Researcher: The target is a transcriptional repressor from Bacillales: MDDHIVSVTQQVKHLGKRLTIQRRAVLLLMLTTRKFYTAKDIYHALKNEMPNITLSTVYTSLRFFVKMGIFKEHVHHDSPNQFECVVTMDEIQLPEVI

The starting antibody Fv is: VH: QVQLVQSGAEVQKPGASVKVSCKASGYTFLGREINWVRQATGQGLEWMGWMFPFNGNTGYAQKFQGRVTLTRNTSISTAYMELTSLRSEDTAVYYCATGIETPEDPFDRLSYWGQGTLVTVSS VL: DIQLTQSPSSLSASVGDSVTITCRASQGSYGLLAWYQQRPGKVPEVLIYADDKLQSGVPSRFSGSGSGTDFTLTISSLQPEDVATYYCQKDYMTTETFGQGTRLEIK

Modelled complex:
């Protein structure tokens, strides 16, 4: 798990971005639980550890990973959208920085 | 200096296609999505879509889904917007835009805009 | 797609006045809102981002507030150079939307 976080951190840094504490916490949650989460579920799962976390910071973290292809958004008509991590510990290989 | 330089003005007939380029410099091209926004004369800004150069992922406004294609050539740090089945209401200035977050300020916004490309669709 | 509706569509005010522009989303989301200024003949520029954060180099007379579906841009002590069209913009996971714009003129 820590090796995945280090690898993602390095790849994100090579893209000129930063894996913030909030982004790291969201990534770790999704890697370890392998569940489909709504943004609200993620917020409640992290709120006790990170009292300053907000739904907005959860949202920005989800958007970050969805655009990078690390998470997938499942759109639902009658319920909140859910998110899943589509990579595993063995499958996290961010493309090489050019 | 971050710069986005767009291709020149285009005149097209209804039913044709147009492809506008946006050459980026002054930042890591692979790491920042390029957004495309258009503005018809005397009208407001209309978001068309984004493209993430690293992996080619896109998101499109529903209005343009199926008519717009956003691509890139990473070797020359250039993004492209292609709009097909043109109509007179597609006459507008087309912009590319991006934002450069920093470690101290991780919030996205469209801080850098190309100069705009006028596309005129007339019969 | 989500719609952003700005009010008013246009307004005219005097130098020194305080004005407010509102932006209403057709449905709530956790996306962040930005405000852009477009002066005549120029490209848009960021004023406010992430709901209420002031862009570097923008005068402090500009401020943003609001949450959920209702957001406000406030311009205190209006200046002649504030003649522009103002747009709100909000993101929704993989899409974004602009408001229709508000034209500001100085009497």
């Amino acid at each position: 798990m820590d090796d995945h976080i280090v690898s993602v951190t390095q790849q994100v840094k090579h893209l000129g971005k930063r894996l913030t504490i909030q982004r790291r916490a969201v990534l770790l949650l999704m890697l370890t639980t392998r569940k489909f989460y709504t943004a609200k579920d993620i917020y409640h799962a992290l709120k006790n550890e990170m009292p300053n976390i907000t739904l907005s910071t959860v949202y920005t973290s989800l958007r970050f990973f969805v655009k990078m292809g690390i998470f997938k958004e499942h759109v639902h008509h009658d319920s909140p959208n859910q998110f899943e991590c589509v990579v595993t510990m063995d499958e996290i290989q961010l493309p090489e920085v050019i | 200096q971050v710069q986005l330089v767009q291709s020149g003005a285009e005149v097209q007939k209804p039913g044709a296609s147009v492809k506008v380029s946006c050459k980026a410099s002054g930042y890591t091209f692979l790491g920042r999505e390029i957004n495309w926004v258009r503005q018809a004369t005397g009208q407001g800004l209309e978001w068309m879509g984004w493209m993430f150069p690293f992996n080619g992922n896109t998101g499109y406004a529903q209005k343009f889904q199926g008519r717009v294609t956003l691509t890139r050539n990473t070797s020359i740090s250039t993004a492209y917007m292609e709009l097909t089945s043109l109509r007179s209401e597609d006459t507008a200035v087309y912009y590319c835009a991006t934002g450069i977050e920093t470690p101290e300020d991780p919030f996205d916004r469209l801080s850098y805009w190309g100069q705009g490309t006028l596309v005129t669709v007339s019969s | 797609d989500i719609q952003l509706t700005q009010s008013p569509s246009s307004l005219s005010a005097s130098v020194g006045d305080s004005v407010t522009i509102t932006c209403r989303a057709s449905q709530g989301s956790y996306g962040l809102l930005a405000w852009y200024q477009q002066r005549p003949g120029k490209v848009p520029e960021v004023l406010i981002y992430a709901d209420d954060k002031l862009q570097s180099g923008v005068p402090s007379r500009f401020s943003g507030s609001g949450s959920g579906t209702d957001f406000t841009l406030t311009i205190s002590s209006l200046q002649p150079e504030d003649v522009a069209t103002y747009y709100c913009q909000k993101d929704y996971m993989t899409t974004e939307t602009f408001g229709q714009g508000t034209r500001l003129e100085i009497k």

Modeller: Every outcome here is a prediction drawn from computed structures of the complex, not a measurement.

Researcher: Numbering each chain sequentially, what about light chain (LC) aspartate 91 to lysine and threonine 94 to asparagine?

Modeller: A large predicted loss. LC Asp91, in CDR-L3, starts salt-bridged to target Arg63, which lysine would plausibly repel, while LC Thr94 grazes target Val66. The new pose is unreliable, leaving the cause uncertain.

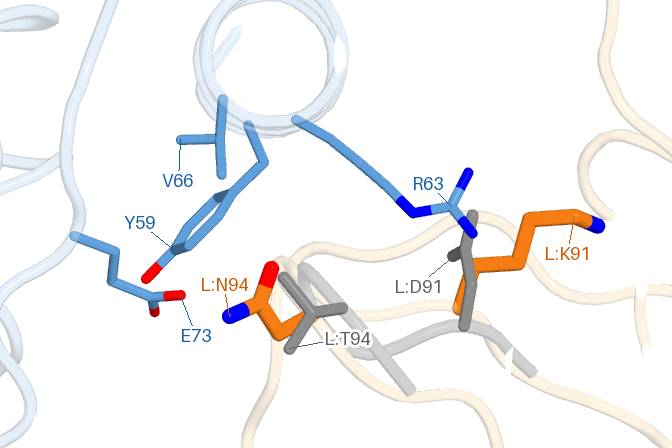
LC aspartate 91 to lysine and threonine 94 to asparagine near target Tyr59, Arg63 and Val66, with old side chains gray, new ones orange and target residues blue. Here and below, any dashes link polar atoms that lie close in one sampled model; the text counts only contacts that most of the models share.

Researcher: Heavy chain (HC) phenylalanine 54 to asparagine, with LC threonine 94 to valine?

Modeller: The ranking holds steady. HC 54, in CDR-H2, gives up packing against target Leu15 and Pro95, suggesting its ring is dispensable. LC Val94 stays peripheral.

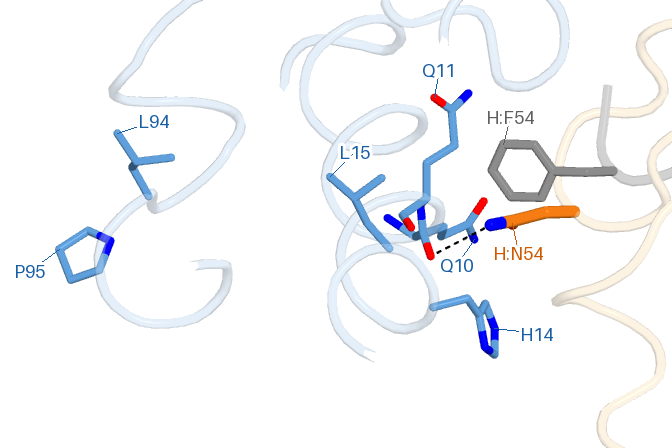
HC phenylalanine 54 to asparagine near target Leu15 and Pro95.

Researcher: HC threonine 28 to isoleucine and LC leucine 32 to asparagine?

Modeller: Predicted affinity falls. HC Ile28, in CDR-H1, settles against target Leu15, but LC 32, in CDR-L1, lets go of target Thr60. HC Asp108 also loses its salt bridge to target Arg63.

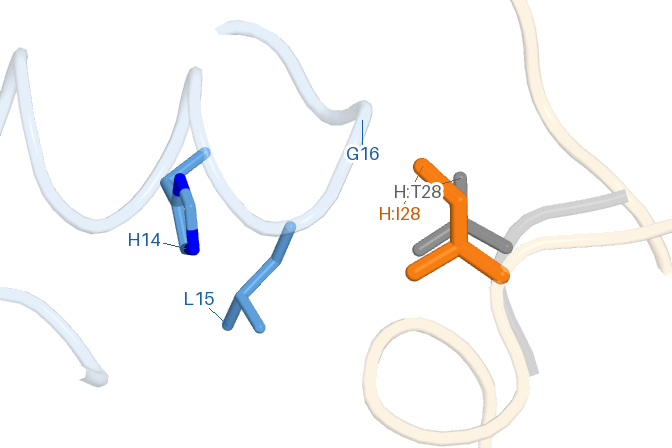
HC threonine 28 to isoleucine near target His14 and Leu15.

Researcher: HC asparagine 57 to methionine and LC threonine 94 to glutamate?

Modeller: The calculation strongly disfavors them. Methionine's side chain cannot replace HC Asn57's hydrogen bond to the backbone of target Lys67, and glutamate brings charge near target Val66. Without a dependable pose, either could be responsible.

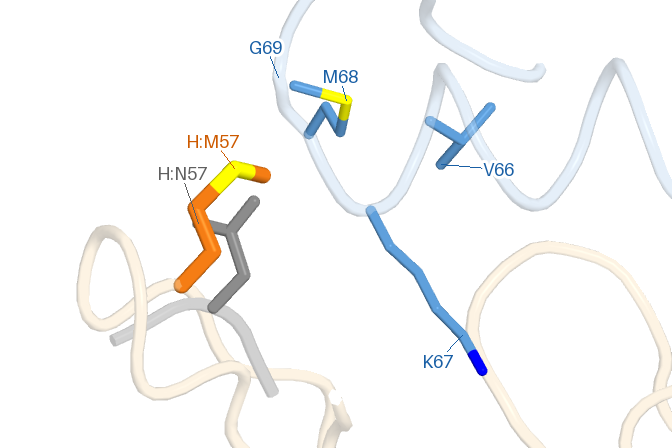
HC asparagine 57 to methionine near target Lys67 and Met68.

Researcher: In CDR-H3, HC proline 106 to arginine and aspartate 108 to glutamine?

Modeller: This ranks lower. HC Arg106 keeps proline's contact with target Thr20 but approaches the like-charged target Arg23, probably a penalty. HC 108 trades its salt bridge with target Arg63 for a hydrogen bond and packing.

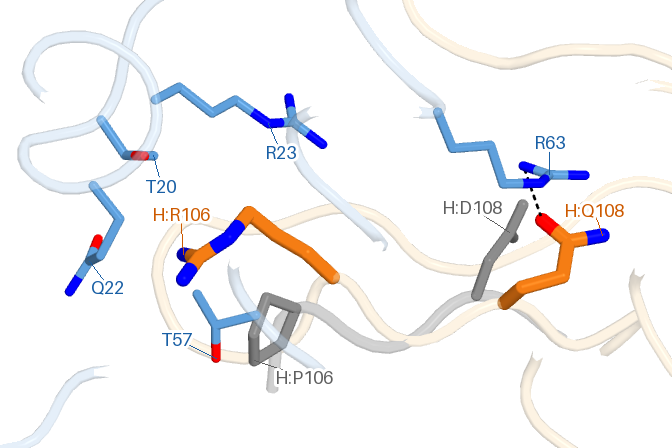
HC proline 106 to arginine and aspartate 108 to glutamine near target Arg23 and Arg63, with the old binder overlaid on the new pose.

Researcher: HC arginine 32 to glutamate and proline 106 to glutamate?

Modeller: A predicted gain, making this the best design so far. HC 32 goes from facing target Lys17 with like charge to forming a salt bridge, and HC Glu106 pairs with target Arg23. Acids seem to suit this basic patch.

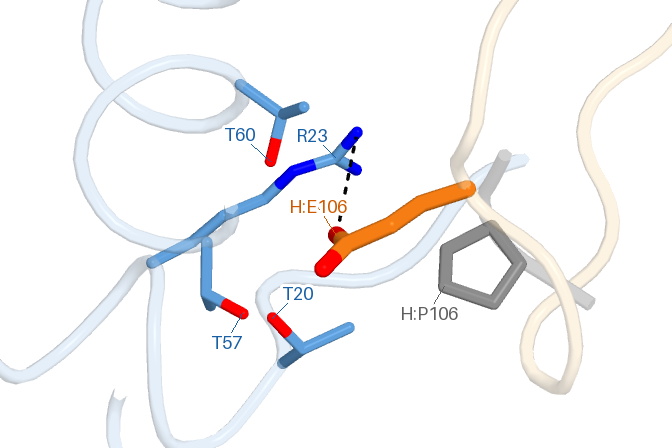
HC proline 106 to glutamate near target Thr20 and Arg23.

Researcher: From there, HC phenylalanine 54 to leucine and LC leucine 32 to aspartate?

Modeller: The predicted effect is negative. HC Leu54 still packs against target Leu15 and Pro95, but LC 32 loses its light touch on target Ser56 and Thr60. HC Glu106's salt bridge also disappears.

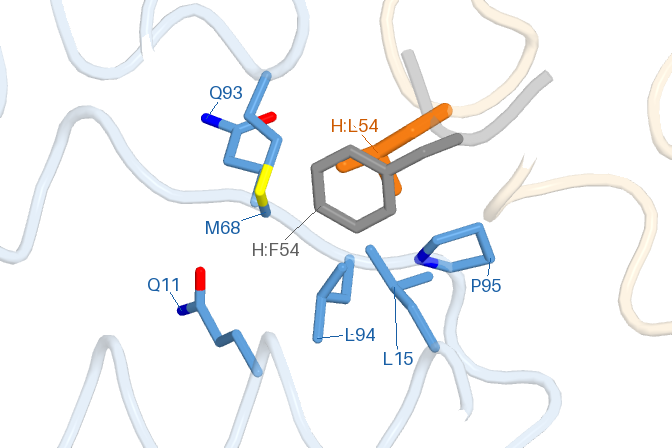
HC phenylalanine 54 to leucine near target Leu15, Leu94 and Pro95.

Researcher: HC proline 103 to glutamine and LC tyrosine 30 to isoleucine?

Modeller: The ranking barely moves. Both inherit the old contacts: HC Gln103 with target Arg18, and LC Ile30 with target Leu55 and Tyr59. A nonaromatic hydrophobe apparently serves at LC 30.

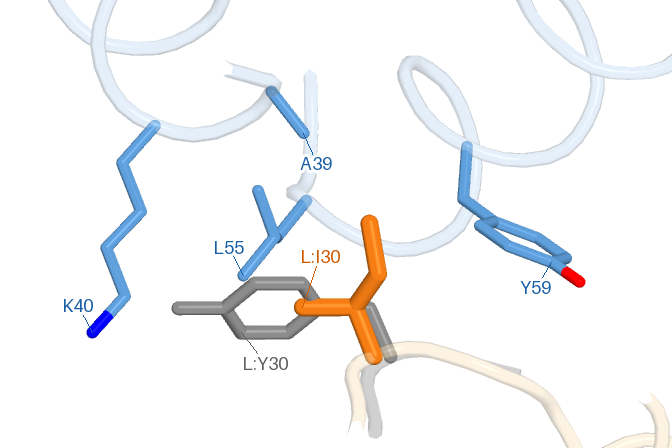
LC tyrosine 30 to isoleucine near target Leu55 and Tyr59.

Researcher: HC leucine 30 to phenylalanine and LC aspartate 91 to glutamate?

Modeller: Predicted affinity drops. HC Phe30 packs more fully against target His14 and Leu15. LC Glu91 keeps the salt bridge to target Arg63 but loses the hydrogen bond to target Tyr59, perhaps through its extra length.

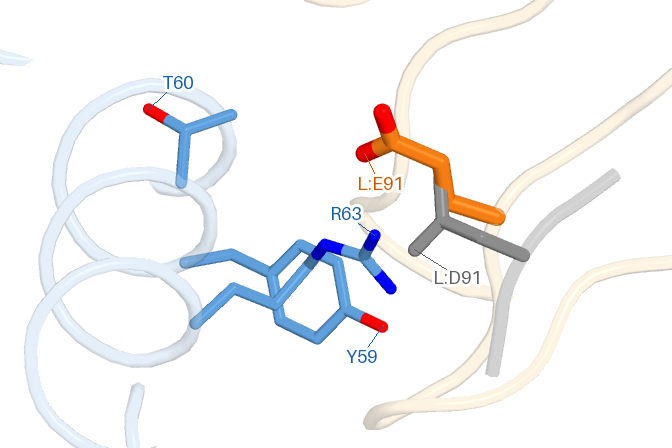
LC aspartate 91 to glutamate near target Tyr59 and Arg63.

Researcher: HC glycine 31 to tryptophan and LC leucine 32 to histidine?

Modeller: The predicted effect is neutral. HC Trp31 adds packing against target His14 and Lys17, and LC His32 hydrogen-bonds to target Ser56. Lost salt bridges, from HC Glu32 to target Lys17 and HC Glu33 to target Arg63, may offset this.

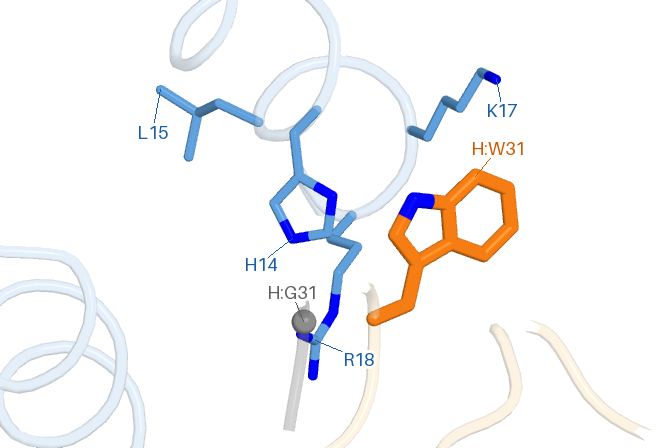
HC glycine 31 to tryptophan near target His14, Lys17 and Arg18.

Researcher: HC phenylalanine 54 to glycine and proline 103 to aspartate?

Modeller: It ranks about level. HC Asp103 turns packing against target Arg18 into a salt bridge. HC Gly54 only brushes target Leu15, but HC Phe52 picks up that contact, possibly compensating.

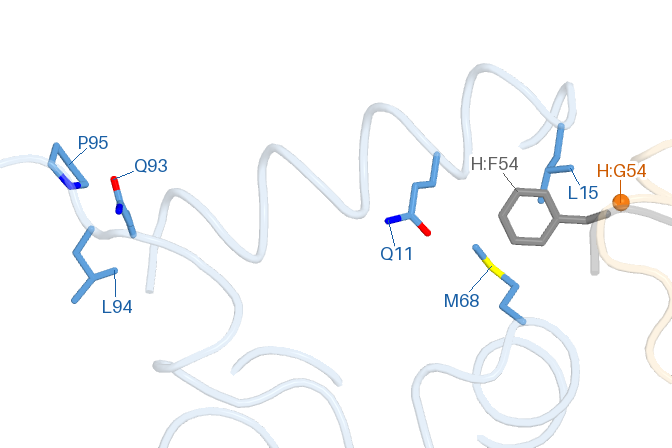
HC phenylalanine 54 to glycine near target Leu15 and Pro95.

Researcher: HC glutamate 106 to threonine and LC tyrosine 92 to glutamate?

Modeller: The calculation favors this pair, and both carry forward. HC Thr106 still packs against target Arg23, so the lost salt bridge appears inessential. LC 92, formerly grazing target Tyr59, now hydrogen-bonds through its backbone to target Arg63. Neither swap can be credited alone.

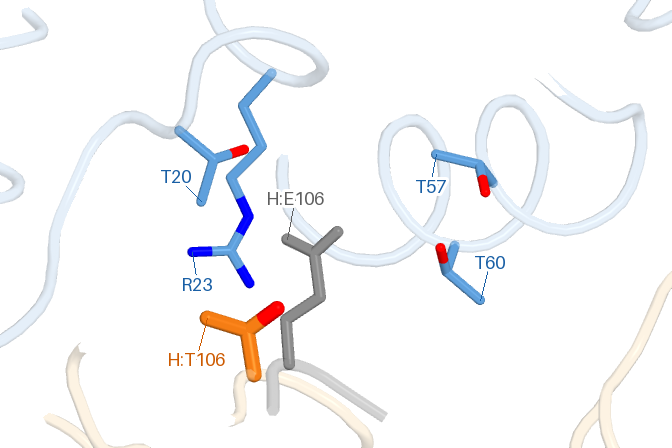
HC glutamate 106 to threonine near target Thr20 and Arg23.

Researcher: Next, HC glutamate 33 to isoleucine and threonine 106 to tyrosine?

Modeller: A predicted loss. HC Ile33 still touches target Lys67 but cannot pair with its charge. HC Tyr106 spreads onto target Arg18 and Thr20, while HC Glu32 switches from target Lys17 to Arg18. Broader packing apparently fails to compensate.

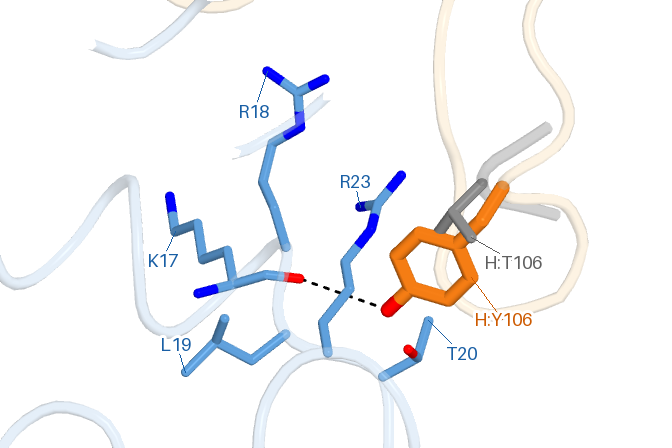
HC threonine 106 to tyrosine near target Arg18, Thr20 and Arg23.

Researcher: HC leucine 30 to isoleucine and aspartate 108 to proline?

Modeller: Predicted affinity rises, and this becomes the best design so far. HC 30 goes from brushing target Leu15 to packing against it and His14. HC Pro108 rests on target Arg63, whose salt bridge passes from HC 108 to HC Glu33. HC Phe107 now reaches target Ser56 and Thr60, perhaps because proline stiffens the loop.

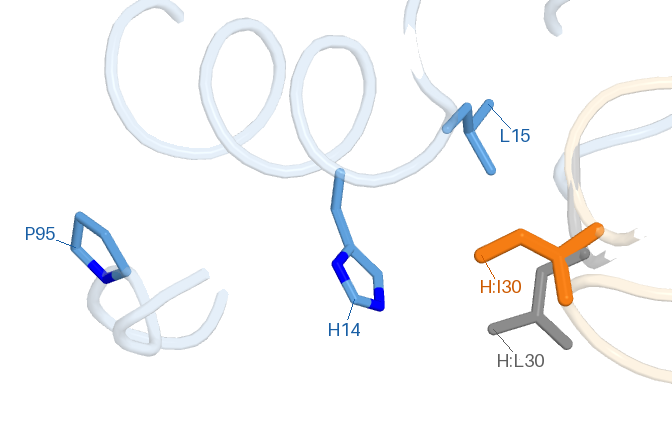
HC leucine 30 to isoleucine near target His14 and Leu15.

Researcher: On that design, HC phenylalanine 107 to tyrosine and LC glycine 31 to aspartate?

Modeller: Little predicted change. Either ring at HC 107 lies against target Ser56 and Thr60, and LC 31 merely shifts its glancing contact from target Tyr59 to Ser56.

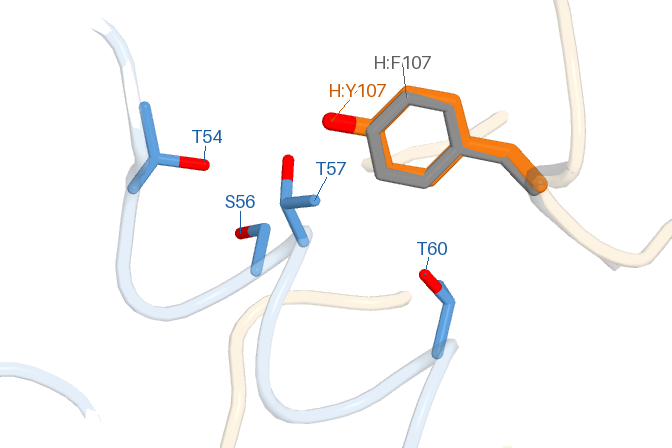
HC phenylalanine 107 to tyrosine near target Ser56 and Thr60.

Researcher: HC glutamate 101 to tryptophan and LC methionine 93 to lysine?

Modeller: This ranks far lower. HC Trp101 packs against target Lys17 and Arg23 but forfeits the salt bridges to them. LC Met93 nestles among target Tyr59, Leu62, Val66 and Phe83, whereas lysine leaves to hydrogen-bond with the backbone of target His76. That largely hydrophobic pocket probably rejects the charge.

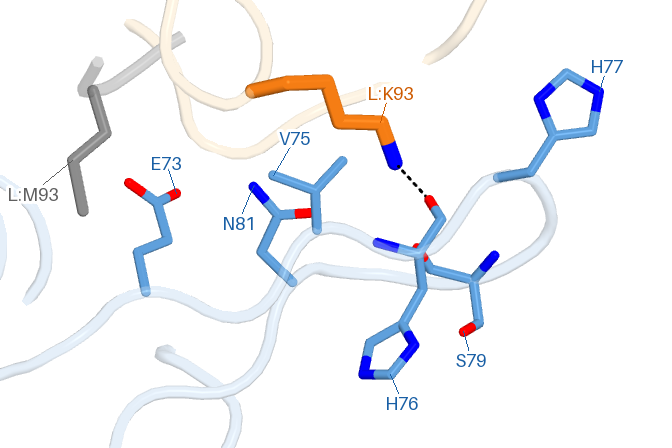
LC methionine 93 to lysine near target Glu73 and His76, with the old binder overlaid on the new pose.

Researcher: HC isoleucine 30 to serine and LC aspartate 91 to glutamate?

Modeller: Predicted affinity falls sharply. Small, polar HC Ser30 gives up packing against target His14 and Leu15, and LC Glu91 again loses hydrogen bonding to target Tyr59. HC Phe107 and Pro108 also lose their packing.

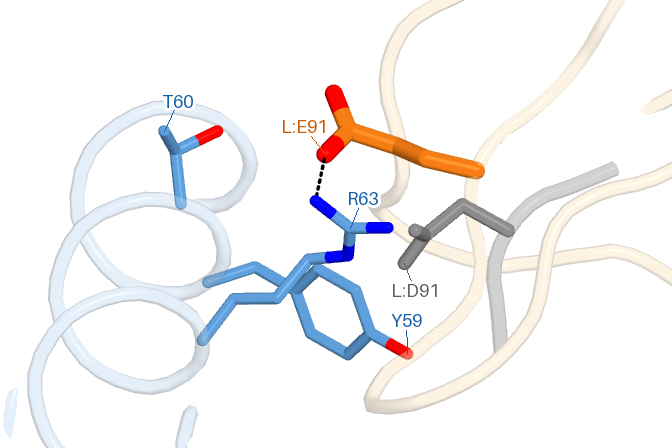
LC aspartate 91 to glutamate near target Tyr59 and Arg63.

Researcher: Which design is best overall?

Modeller: The one carrying HC Ile30, Glu32, Thr106 and Pro108 with LC Glu92. It ranks far above the start, with a confidently modelled interface: VH: QVQLVQSGAEVQKPGASVKVSCKASGYTFIGEEINWVRQATGQGLEWMGWMFPFNGNTGYAQKFQGRVTLTRNTSISTAYMELTSLRSEDTAVYYCATGIETPEDTFPRLSYWGQGTLVTVSS VL: DIQLTQSPSSLSASVGDSVTITCRASQGSYGLLAWYQQRPGKVPEVLIYADDKLQSGVPSRFSGSGSGTDFTLTISSLQPEDVATYYCQKDEMTTETFGQGTRLEIK

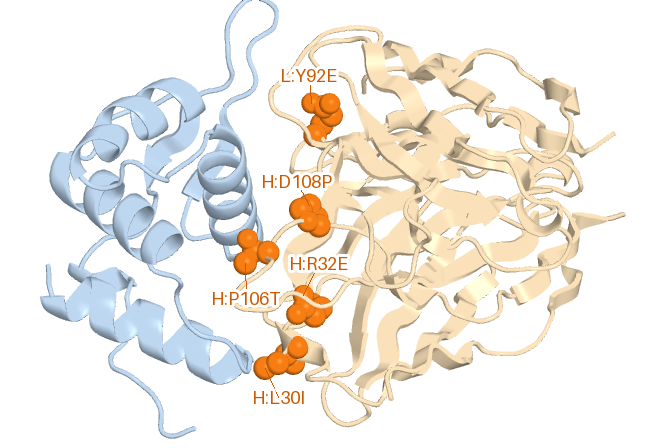
The final complex, with the target pale blue, the binder pale orange and changed side chains as orange spheres.

Researcher: What does this target want from a binder?

Modeller: The predictions favor acids facing its basic residues: HC Glu32 and Glu101 at target Lys17 and Arg23, HC Glu33 at target Lys67, and LC Asp91 and Glu96 at target Arg63. They also favor hydrophobic side chains, with LC Met93 in the pocket by target Tyr59 and HC Ile30 on target Leu15. An aromatic at HC 107 suits target Ser56 and Thr60, and HC Asn55 and Asn57 hydrogen-bond to the backbone around target Lys67. HC 54 and 103 look tolerant.

Because swaps come in pairs, the warnings are inferences: avoid positive charge near target Lys17, Arg23 or Arg63, lengthening LC Asp91, charging LC 93, asparagine or aspartate at LC 32, and trading HC Glu33 or Glu101 for hydrophobic bulk.